Researcher: How does a small protein grip a helical surface where greasy side chains lie among charged and polar ones? That is the problem posed by the PTS system lactose-specific EIIA component.

The target sequence is: MMATKEEISMVGFALVAYAGDARTAAVHALDAAEAGDFDKANELVEKAQQDINEAHNQQTQLLSQEAGGAEMDVTFIMVHGQDTLMTTMLLIDETRYMIRMFKRIKELENKQ

The starting minibinder, 89 residues long, is: NFNFNPLDASREAADIIRAALLPGVQALLAGEFSGGPEQQFRQLMEVVRERLRDAVDDPDVAEENRELLRRLIEELSDDELAAYILALN

Backbone model:
Amino acid sequence: MMATKEEISMVGFALVAYAGDARTAAVHALDAAEAGDFDKANELVEKAQQDINEAHNQQTQLLSQEAGGAEMDVTFIMVHGQDTLMTTMLLIDETRYMIRMFKRIKELENKQ
Amino acid sequence: NFNFNPLDASREAADIIRAALLPGVQALLAGEFSGGPEQQFRQLMEVVRERLRDAVDDPDVAEENRELLRRLIEELSDDELAAYILALN
Repeated sequence: MMATKEEISMVGFALVAYAGDARTAAVHALDAAEAGDFDKANELVEKAQQDINEAHNQQTQLLSQEAGGAEMDVTFIMVHGQDTLMTTMLLIDETRYMIRMFKRIKELENKQ
Repeated sequence: NFNFNPLDASREAADIIRAALLPGVQALLAGEFSGGPEQQFRQLMEVVRERLRDAVDDPDVAEENRELLRRLIEELSDDELAAYILALN
């Protein structure tokens, strides 16, 4: 069975949508951490992670079809979906580090 | 000739536009749309436009951003709007 270009492009749309939502949540998590609201920051990072997990599920379904021998056309929208997903995964990883840094900075400021 | 550069969108506008895409994608993945891929794309884009129209009417959104959203809705075809949203990175 072949995935059509239209089906592949719709998966690309899904990747962009979930990764975009995750990007928004990750940036809002940084805002919350900078303001000292670390509970909110952690909630938003978890939301971003849930969005990425859903995008990954869509990607995994397509990868499984290709590994099983399905012919797949590469579409520009799918390539963009992949690059958006990968860059957002990196952003989430960096966001977790930055939240920890904000927490440590806050603790040091409080010890002055 | 209207100039639409996604890189010029403010953070508030970009957040709104990204948020508008997700409900339509969720409906698509849940099998809520009918017809072939082209018809489902048009249904997806109608959900997107509905979410953007809600933001145009939201007084908590900055006037400059409401004006951008209004222009996107009024001046872009579905294909052009989809390309704009995809380019928001």

Modeller: Every structure and binding effect here is predicted by computer, and none is measured. Binder helix 1 lays L21, L22 and V25 around target A17, while its R11 pairs with target D31 and its D15 hydrogen-bonds to target T24 and H28. Binder helices 2 and 4 both reach target F13. Each candidate makes swaps in the current lead, the best binder so far.

Researcher: What about R18W with L22W? R18 lies against target G20, near the like charge of R23, and L22 touches target A17, Y18 and D21.

Modeller: This candidate badly underperforms the starting design in silico. No reliable bound arrangement emerges. Two bulky indoles may not fit against the target helix, but neither can be blamed individually.

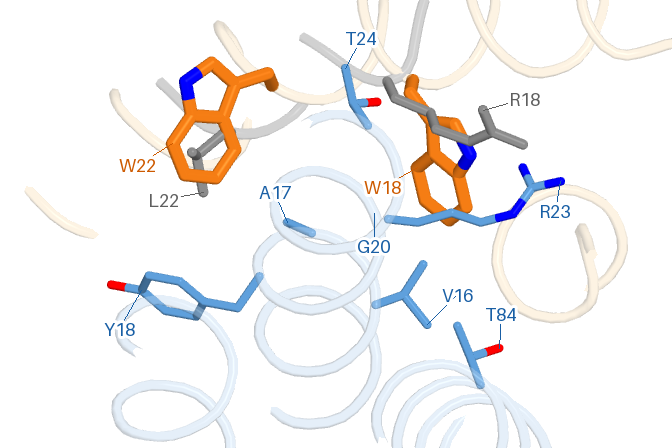
R18W and L22W near target A17, Y18, G20 and R23, with old side chains gray, new ones orange and target residues blue. Dashes in these pictures mark polar contacts in a single prediction; the text follows the consensus of the predictions, so the two can differ.

Researcher: And P23A, in helix 1? The proline has no consistent contact with the target.

Modeller: It outperforms the start in silico and becomes the current lead. The alanine has no regular partner either, but binder L21 gains target V16, while binder F41 loses target M10. Removing a proline plausibly steadies the helix that carries much of the interface.

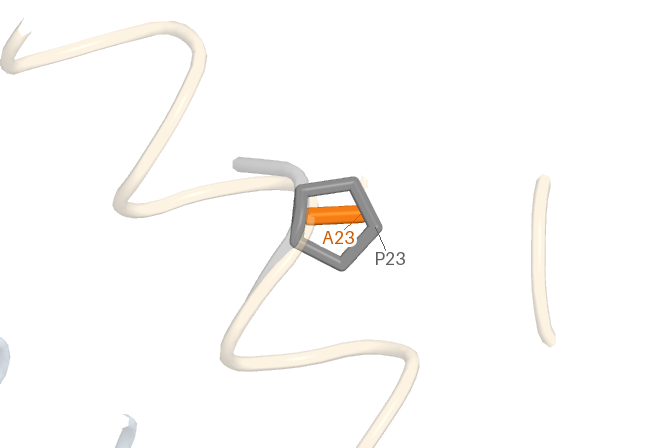
P23A, with no target residue close enough to draw.

Researcher: How about A14T with L28Y? Binder A14 makes no lasting contact, and L28 rests on target M10.

Modeller: The pair outperforms the current lead in silico, so both swaps are kept. T14 stays unengaged and Y28 still covers target M10. Binder R18 now leans on target R23 and hydrogen-bonds to T24, and binder V25 picks up target F13 again. Helix 1 may sit better, though the swaps' contributions cannot be separated.

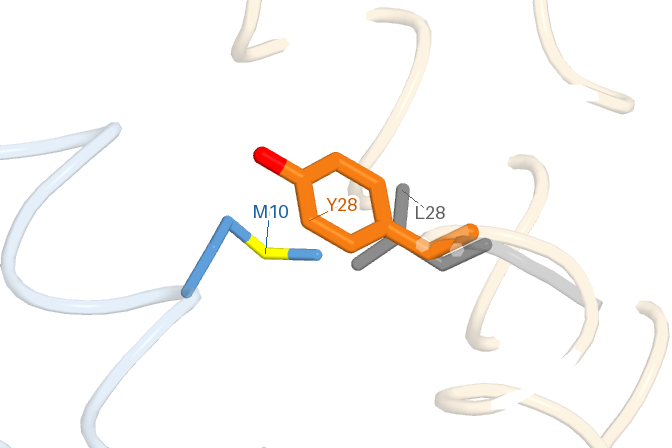
L28Y beside target M10.

Researcher: In helix 2, L44 also touches target M10. What does L44Y do?

Modeller: It underperforms by a wide margin in silico and is dropped. The tyrosine meets target F13 instead of M10. Its length and hydroxyl may be hard to accommodate among these nonpolar groups.

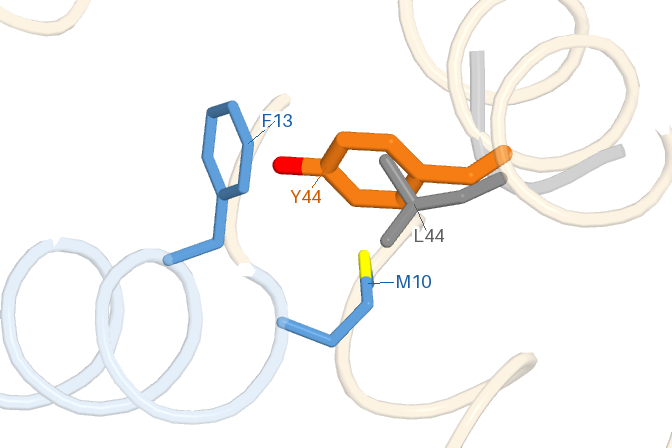
L44Y with target M10 and F13.

Researcher: Q40, on the same helix, has no stable target partner. What happens with Q40L?

Modeller: In silico it outperforms the current lead and joins the retained swaps. L40 packs against target E6, E7 and M10, while binder P37 gains target T4 and binder L44 gains target F13. Leucine probably extends the nonpolar contact over the methionine and the glutamates' carbon stems.

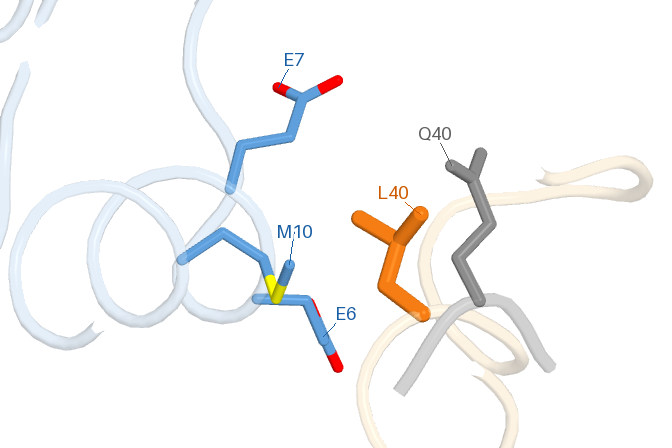
Q40L with target E6, E7 and M10.

Researcher: What of Y84F, in helix 4, where the tyrosine does not engage the target?

Modeller: The candidate ties with the current lead in silico and is not adopted. Phenylalanine finds no partner either, so the hydroxyl seems unimportant to predicted binding.

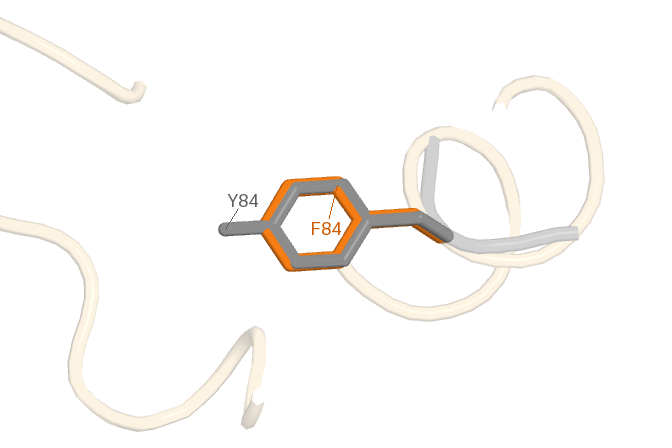
Y84F, with no target residue within drawing range.

Researcher: And E64S? That helix 3 glutamate lacks a persistent target contact.

Modeller: There is no real change in silico, and the current lead stands. Serine also stays out of the interface, which may be why losing the charge matters little.

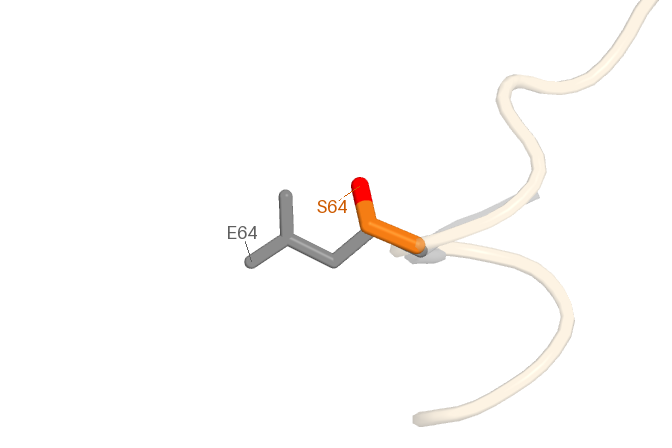
E64S, with no target residue nearby.

Researcher: Suppose R51Q, in helix 2, accompanies Y84F. Neither original residue holds on to the target.

Modeller: Together they come out about level in silico, and neither is kept. The replacements add no dependable contacts.

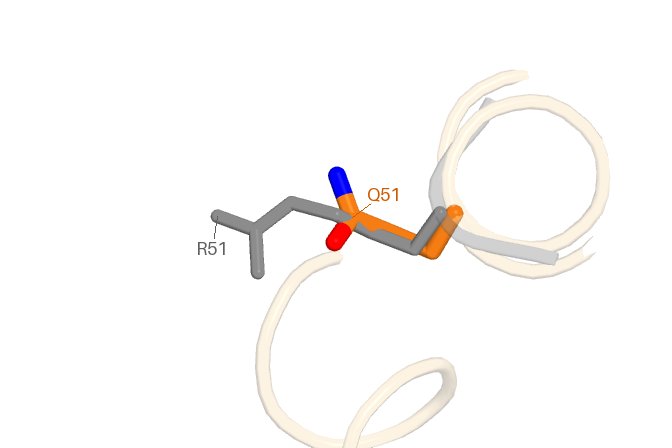
R51Q, with the target too distant to draw.

Researcher: What about R18Q with L40K? R18 touches target G20, R23 and T24, and L40 touches target E6, E7 and M10.

Modeller: This candidate underperforms severely in silico and is discarded. Q18 only grazes target V16, A17 and G20, and K40 finds no regular contact despite the nearby glutamates. Binder P37 loses target T4, and binder N89 loses target V16. Lost packing at both sites is a likely cause, in unknown proportions.

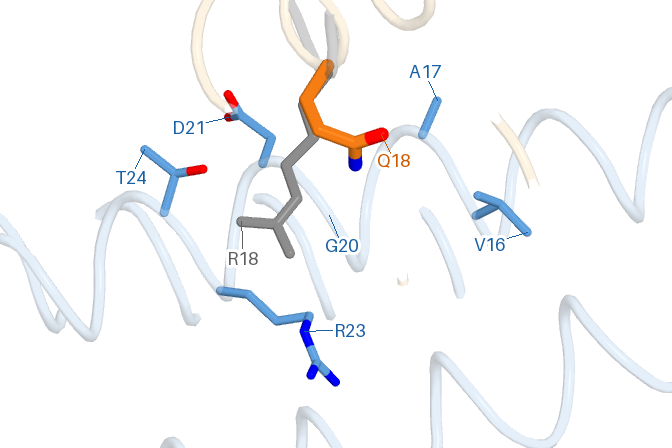
R18Q with target V16, A17, G20, D21, R23 and T24.

Researcher: And R18L alone, replacing the arginine that packs on target G20 and R23 and hydrogen-bonds to T24?

Modeller: It underperforms in silico, so arginine stays. Leucine retains only target G20. Binder D15 loses its bond to target H28, and binder N89 leaves target V16. Arginine's reach and hydrogen bonding apparently outweigh the cost of a neighbouring positive charge.

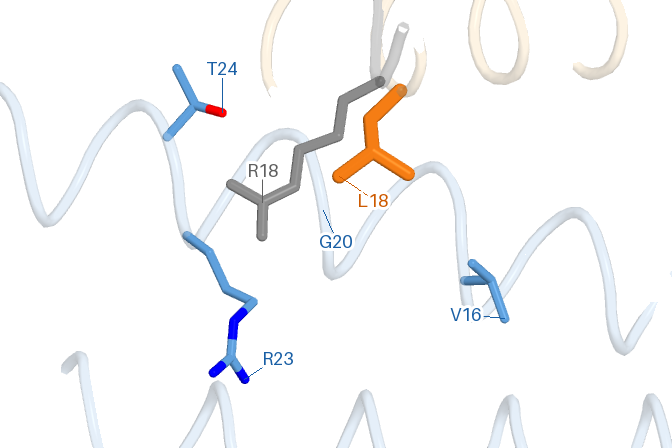
R18L with target V16, G20, R23 and T24.

Researcher: How does E64S fare with N65T? Both are helix 3 positions without firm target contacts.

Modeller: The result in silico is essentially a draw, leaving the current lead in place. Neither new side chain engages the target.

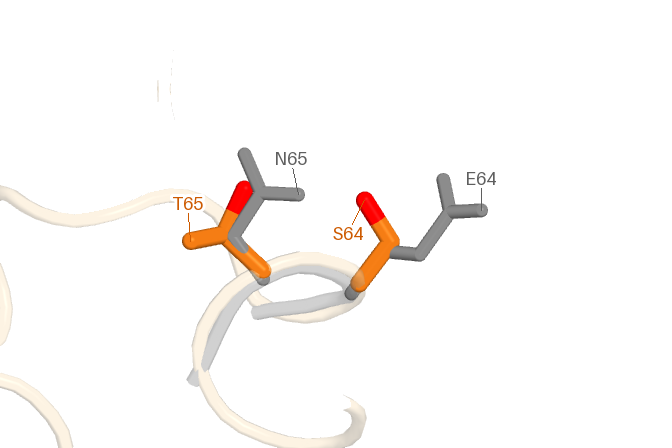
E64S and N65T, with no target residue in range.

Researcher: What about R51Q by itself, where the arginine has no regular target partner?

Modeller: It roughly matches the current lead in silico and is left out. Glutamine is equally uninvolved, consistent with the paired result.

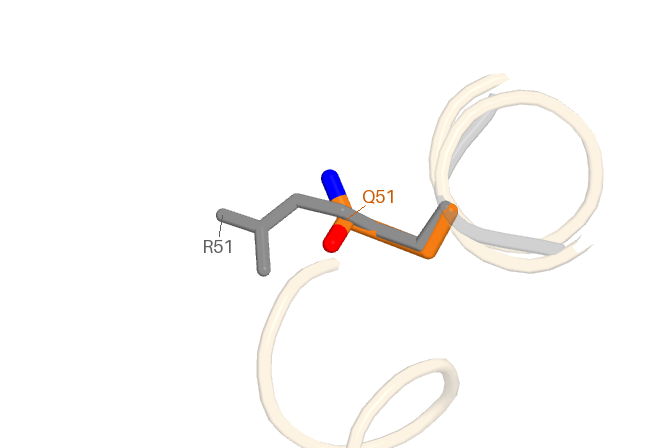
R51Q, with no neighbouring target residue to show.

Researcher: Take Q39E in helix 2 with L68F in helix 3. Neither old residue reliably meets the target.

Modeller: Performance in silico is about the same, so neither carries forward. The added charge and ring both remain outside the interface.

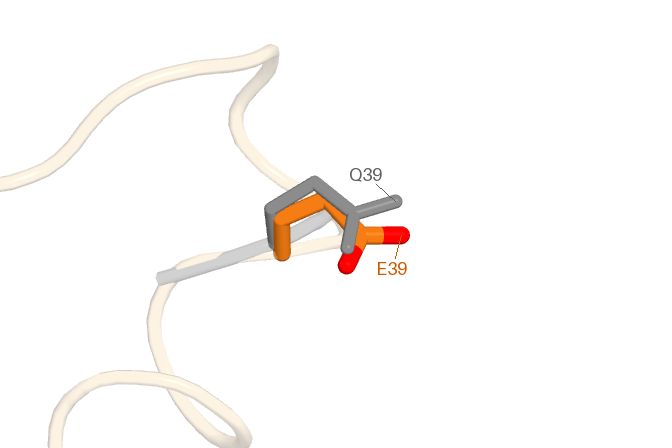
Q39E, with no target residue near enough to include.

Researcher: In helix 1, L21 sits against target V16 and A17. What does L21Y give?

Modeller: It underperforms heavily in silico and is rejected. Tyrosine keeps those partners, packs on target F13 and hydrogen-bonds to its backbone. However, binder V25, P37 and L40 lose target F13, T4 and M10, respectively. The larger ring may gain local contacts by displacing the surrounding interface.

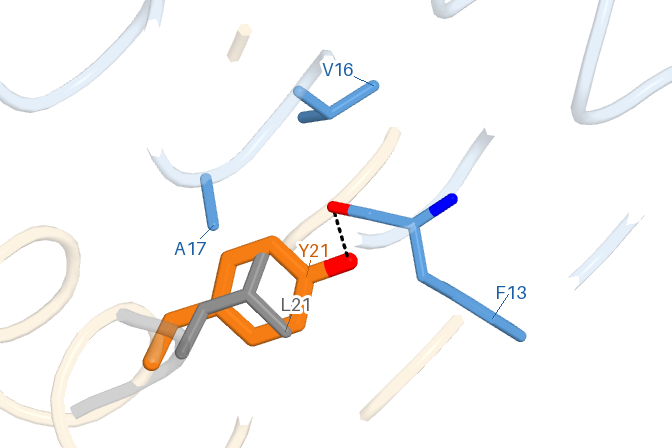
L21Y with target F13, V16 and A17.

Researcher: And L40T with L44F? L40 covers target E6, E7 and M10, and L44 covers target M10 and F13.

Modeller: The combination underperforms in silico, and both leucines stay. F44 keeps the same partners, but T40 merely brushes target E6, and binder P37 loses target T4. Threonine looks too short, although the phenylalanine could also contribute.

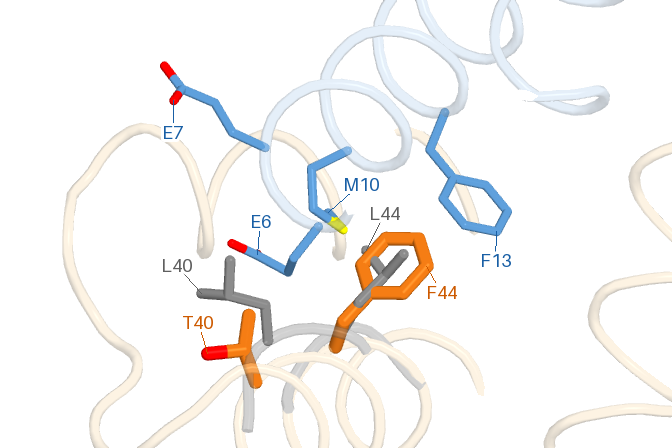
L40T and L44F with target E6, E7, M10 and F13.

Researcher: What about V25F with L40D? V25 touches target F13, A14 and A17, while L40 lies on target E6, E7 and M10.

Modeller: In silico this candidate greatly underperforms, so it is set aside. F25 reaches target M10, A14, Y18 and Q58, leaving F13 and A17. D40 keeps only target M10, and binder P37 loses target T4. Crowding by the ring and repulsion between aspartate and the target glutamates are both plausible.

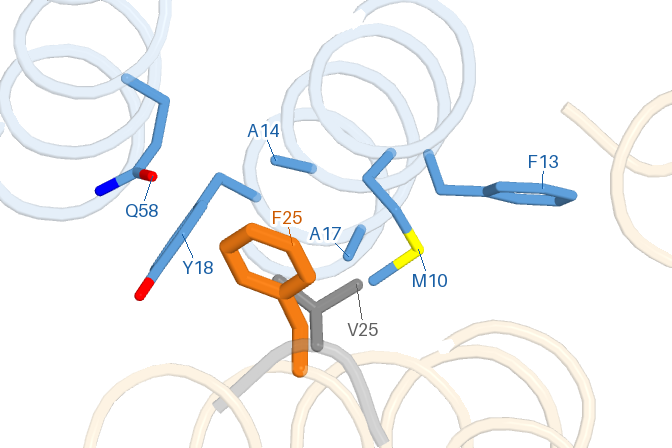
V25F with target M10, F13, A14, A17, Y18 and Q58.

Researcher: How does L21V do, given the leucine's contacts with target V16 and A17?

Modeller: It underperforms sharply in silico, and leucine remains. Valine touches target F13 and A17 but misses V16. Binder I85 gains target F13, while binder P37, L40 and F41 lose target T4, M10 and F13, respectively. Taken with the tyrosine result, this suggests that leucine's particular shape helps seat the binder.

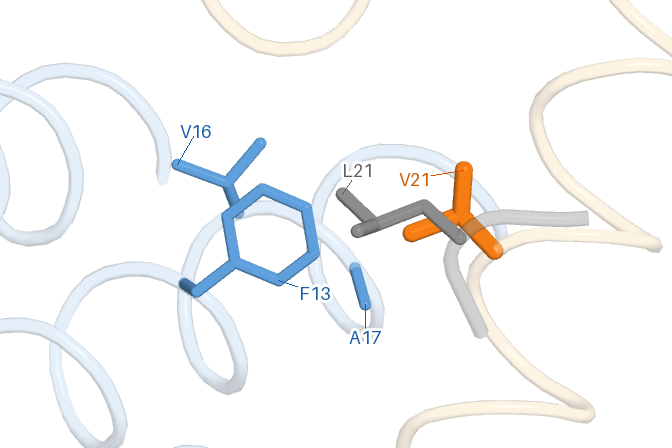
L21V with target F13, V16 and A17.

Researcher: F41, in helix 2, rests on target F13. What about F41M?

Modeller: The two are about even in silico, so the current lead is unchanged. Methionine also packs on target F13, suggesting that this contact does not require a ring.

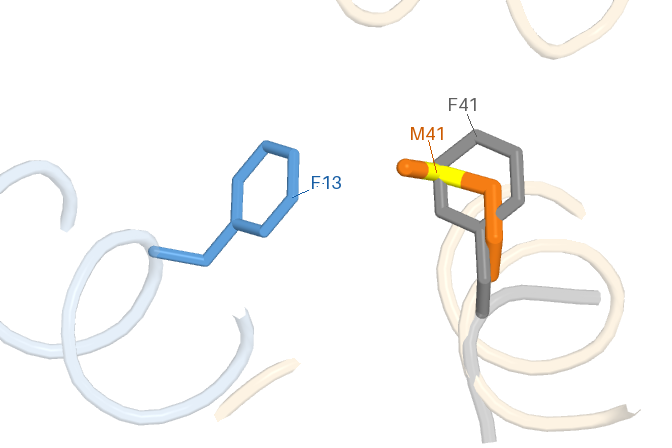
F41M beside target F13.

Researcher: And N89Y, at the binder's tail, where asparagine touches target V16?

Modeller: That swap underperforms in silico and is not retained. Tyrosine packs on target V16, G20 and T84, with a backbone hydrogen bond to target R23. Binder R11 gains a bond to target H28, and binder L21 gains target F13. But binder D15 loses its hold on target T24 and H28, which may cost more than the additions provide.

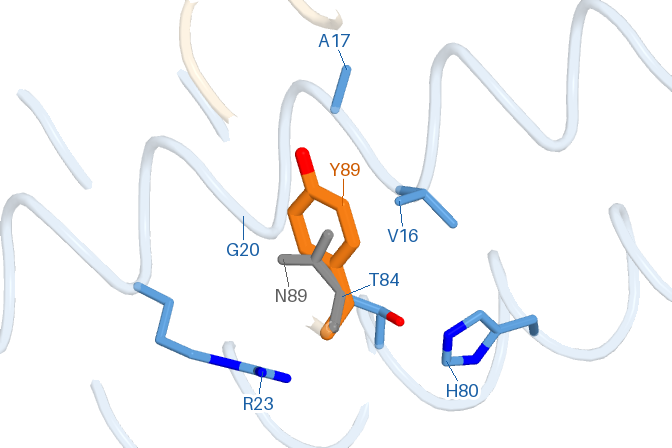
N89Y with target V16, G20, R23 and T84.

Researcher: Which design is best overall?

Modeller: The one carrying A14T, P23A, L28Y and Q40L. It far outperforms the start in silico, and its interface is confidently predicted.

Its sequence is: NFNFNPLDASREATDIIRAALLAGVQAYLAGEFSGGPEQLFRQLMEVVRERLRDAVDDPDVAEENRELLRRLIEELSDDELAAYILALN

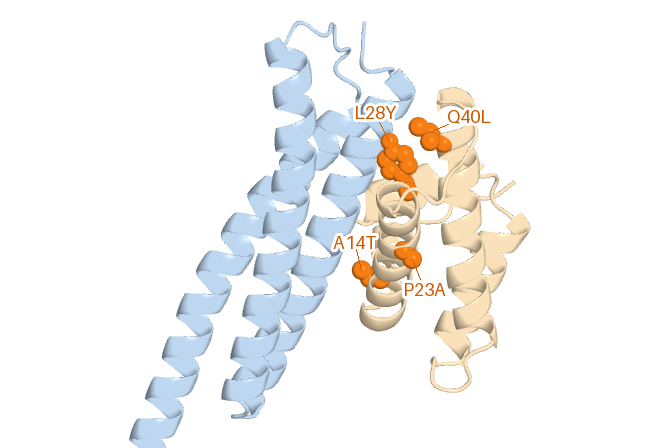
The final complex, with the target pale blue, the binder pale orange and side chains changed from the start as orange spheres.

Researcher: So what does this target want from a binder?

Modeller: The predictions favor closely fitted nonpolar side chains over target M10, F13, V16 and A17. On the binder, that means leucine at 21, 40 and 44, supported by L22, V25, Y28 and L86, with phenylalanine or methionine at 41. They also favor alanine over proline at binder position 23. At the polar end, the preferred design keeps binder R11 paired with target D31, binder D15 bonded to target T24 and H28, and the long binder R18 reaching target T24.

They disfavor tyrosine or valine at binder position 21, tyrosine at 44 or 89, and leucine at 18. Large rings at 18, 22 and 25, and charged or short polar residues at 40, also look risky, though that evidence comes from paired swaps. The swaps tried at 39, 51, 64, 65, 68 and 84 make little difference. New contacts appear to help predicted binding when they leave the existing packing and hydrogen bonds largely intact.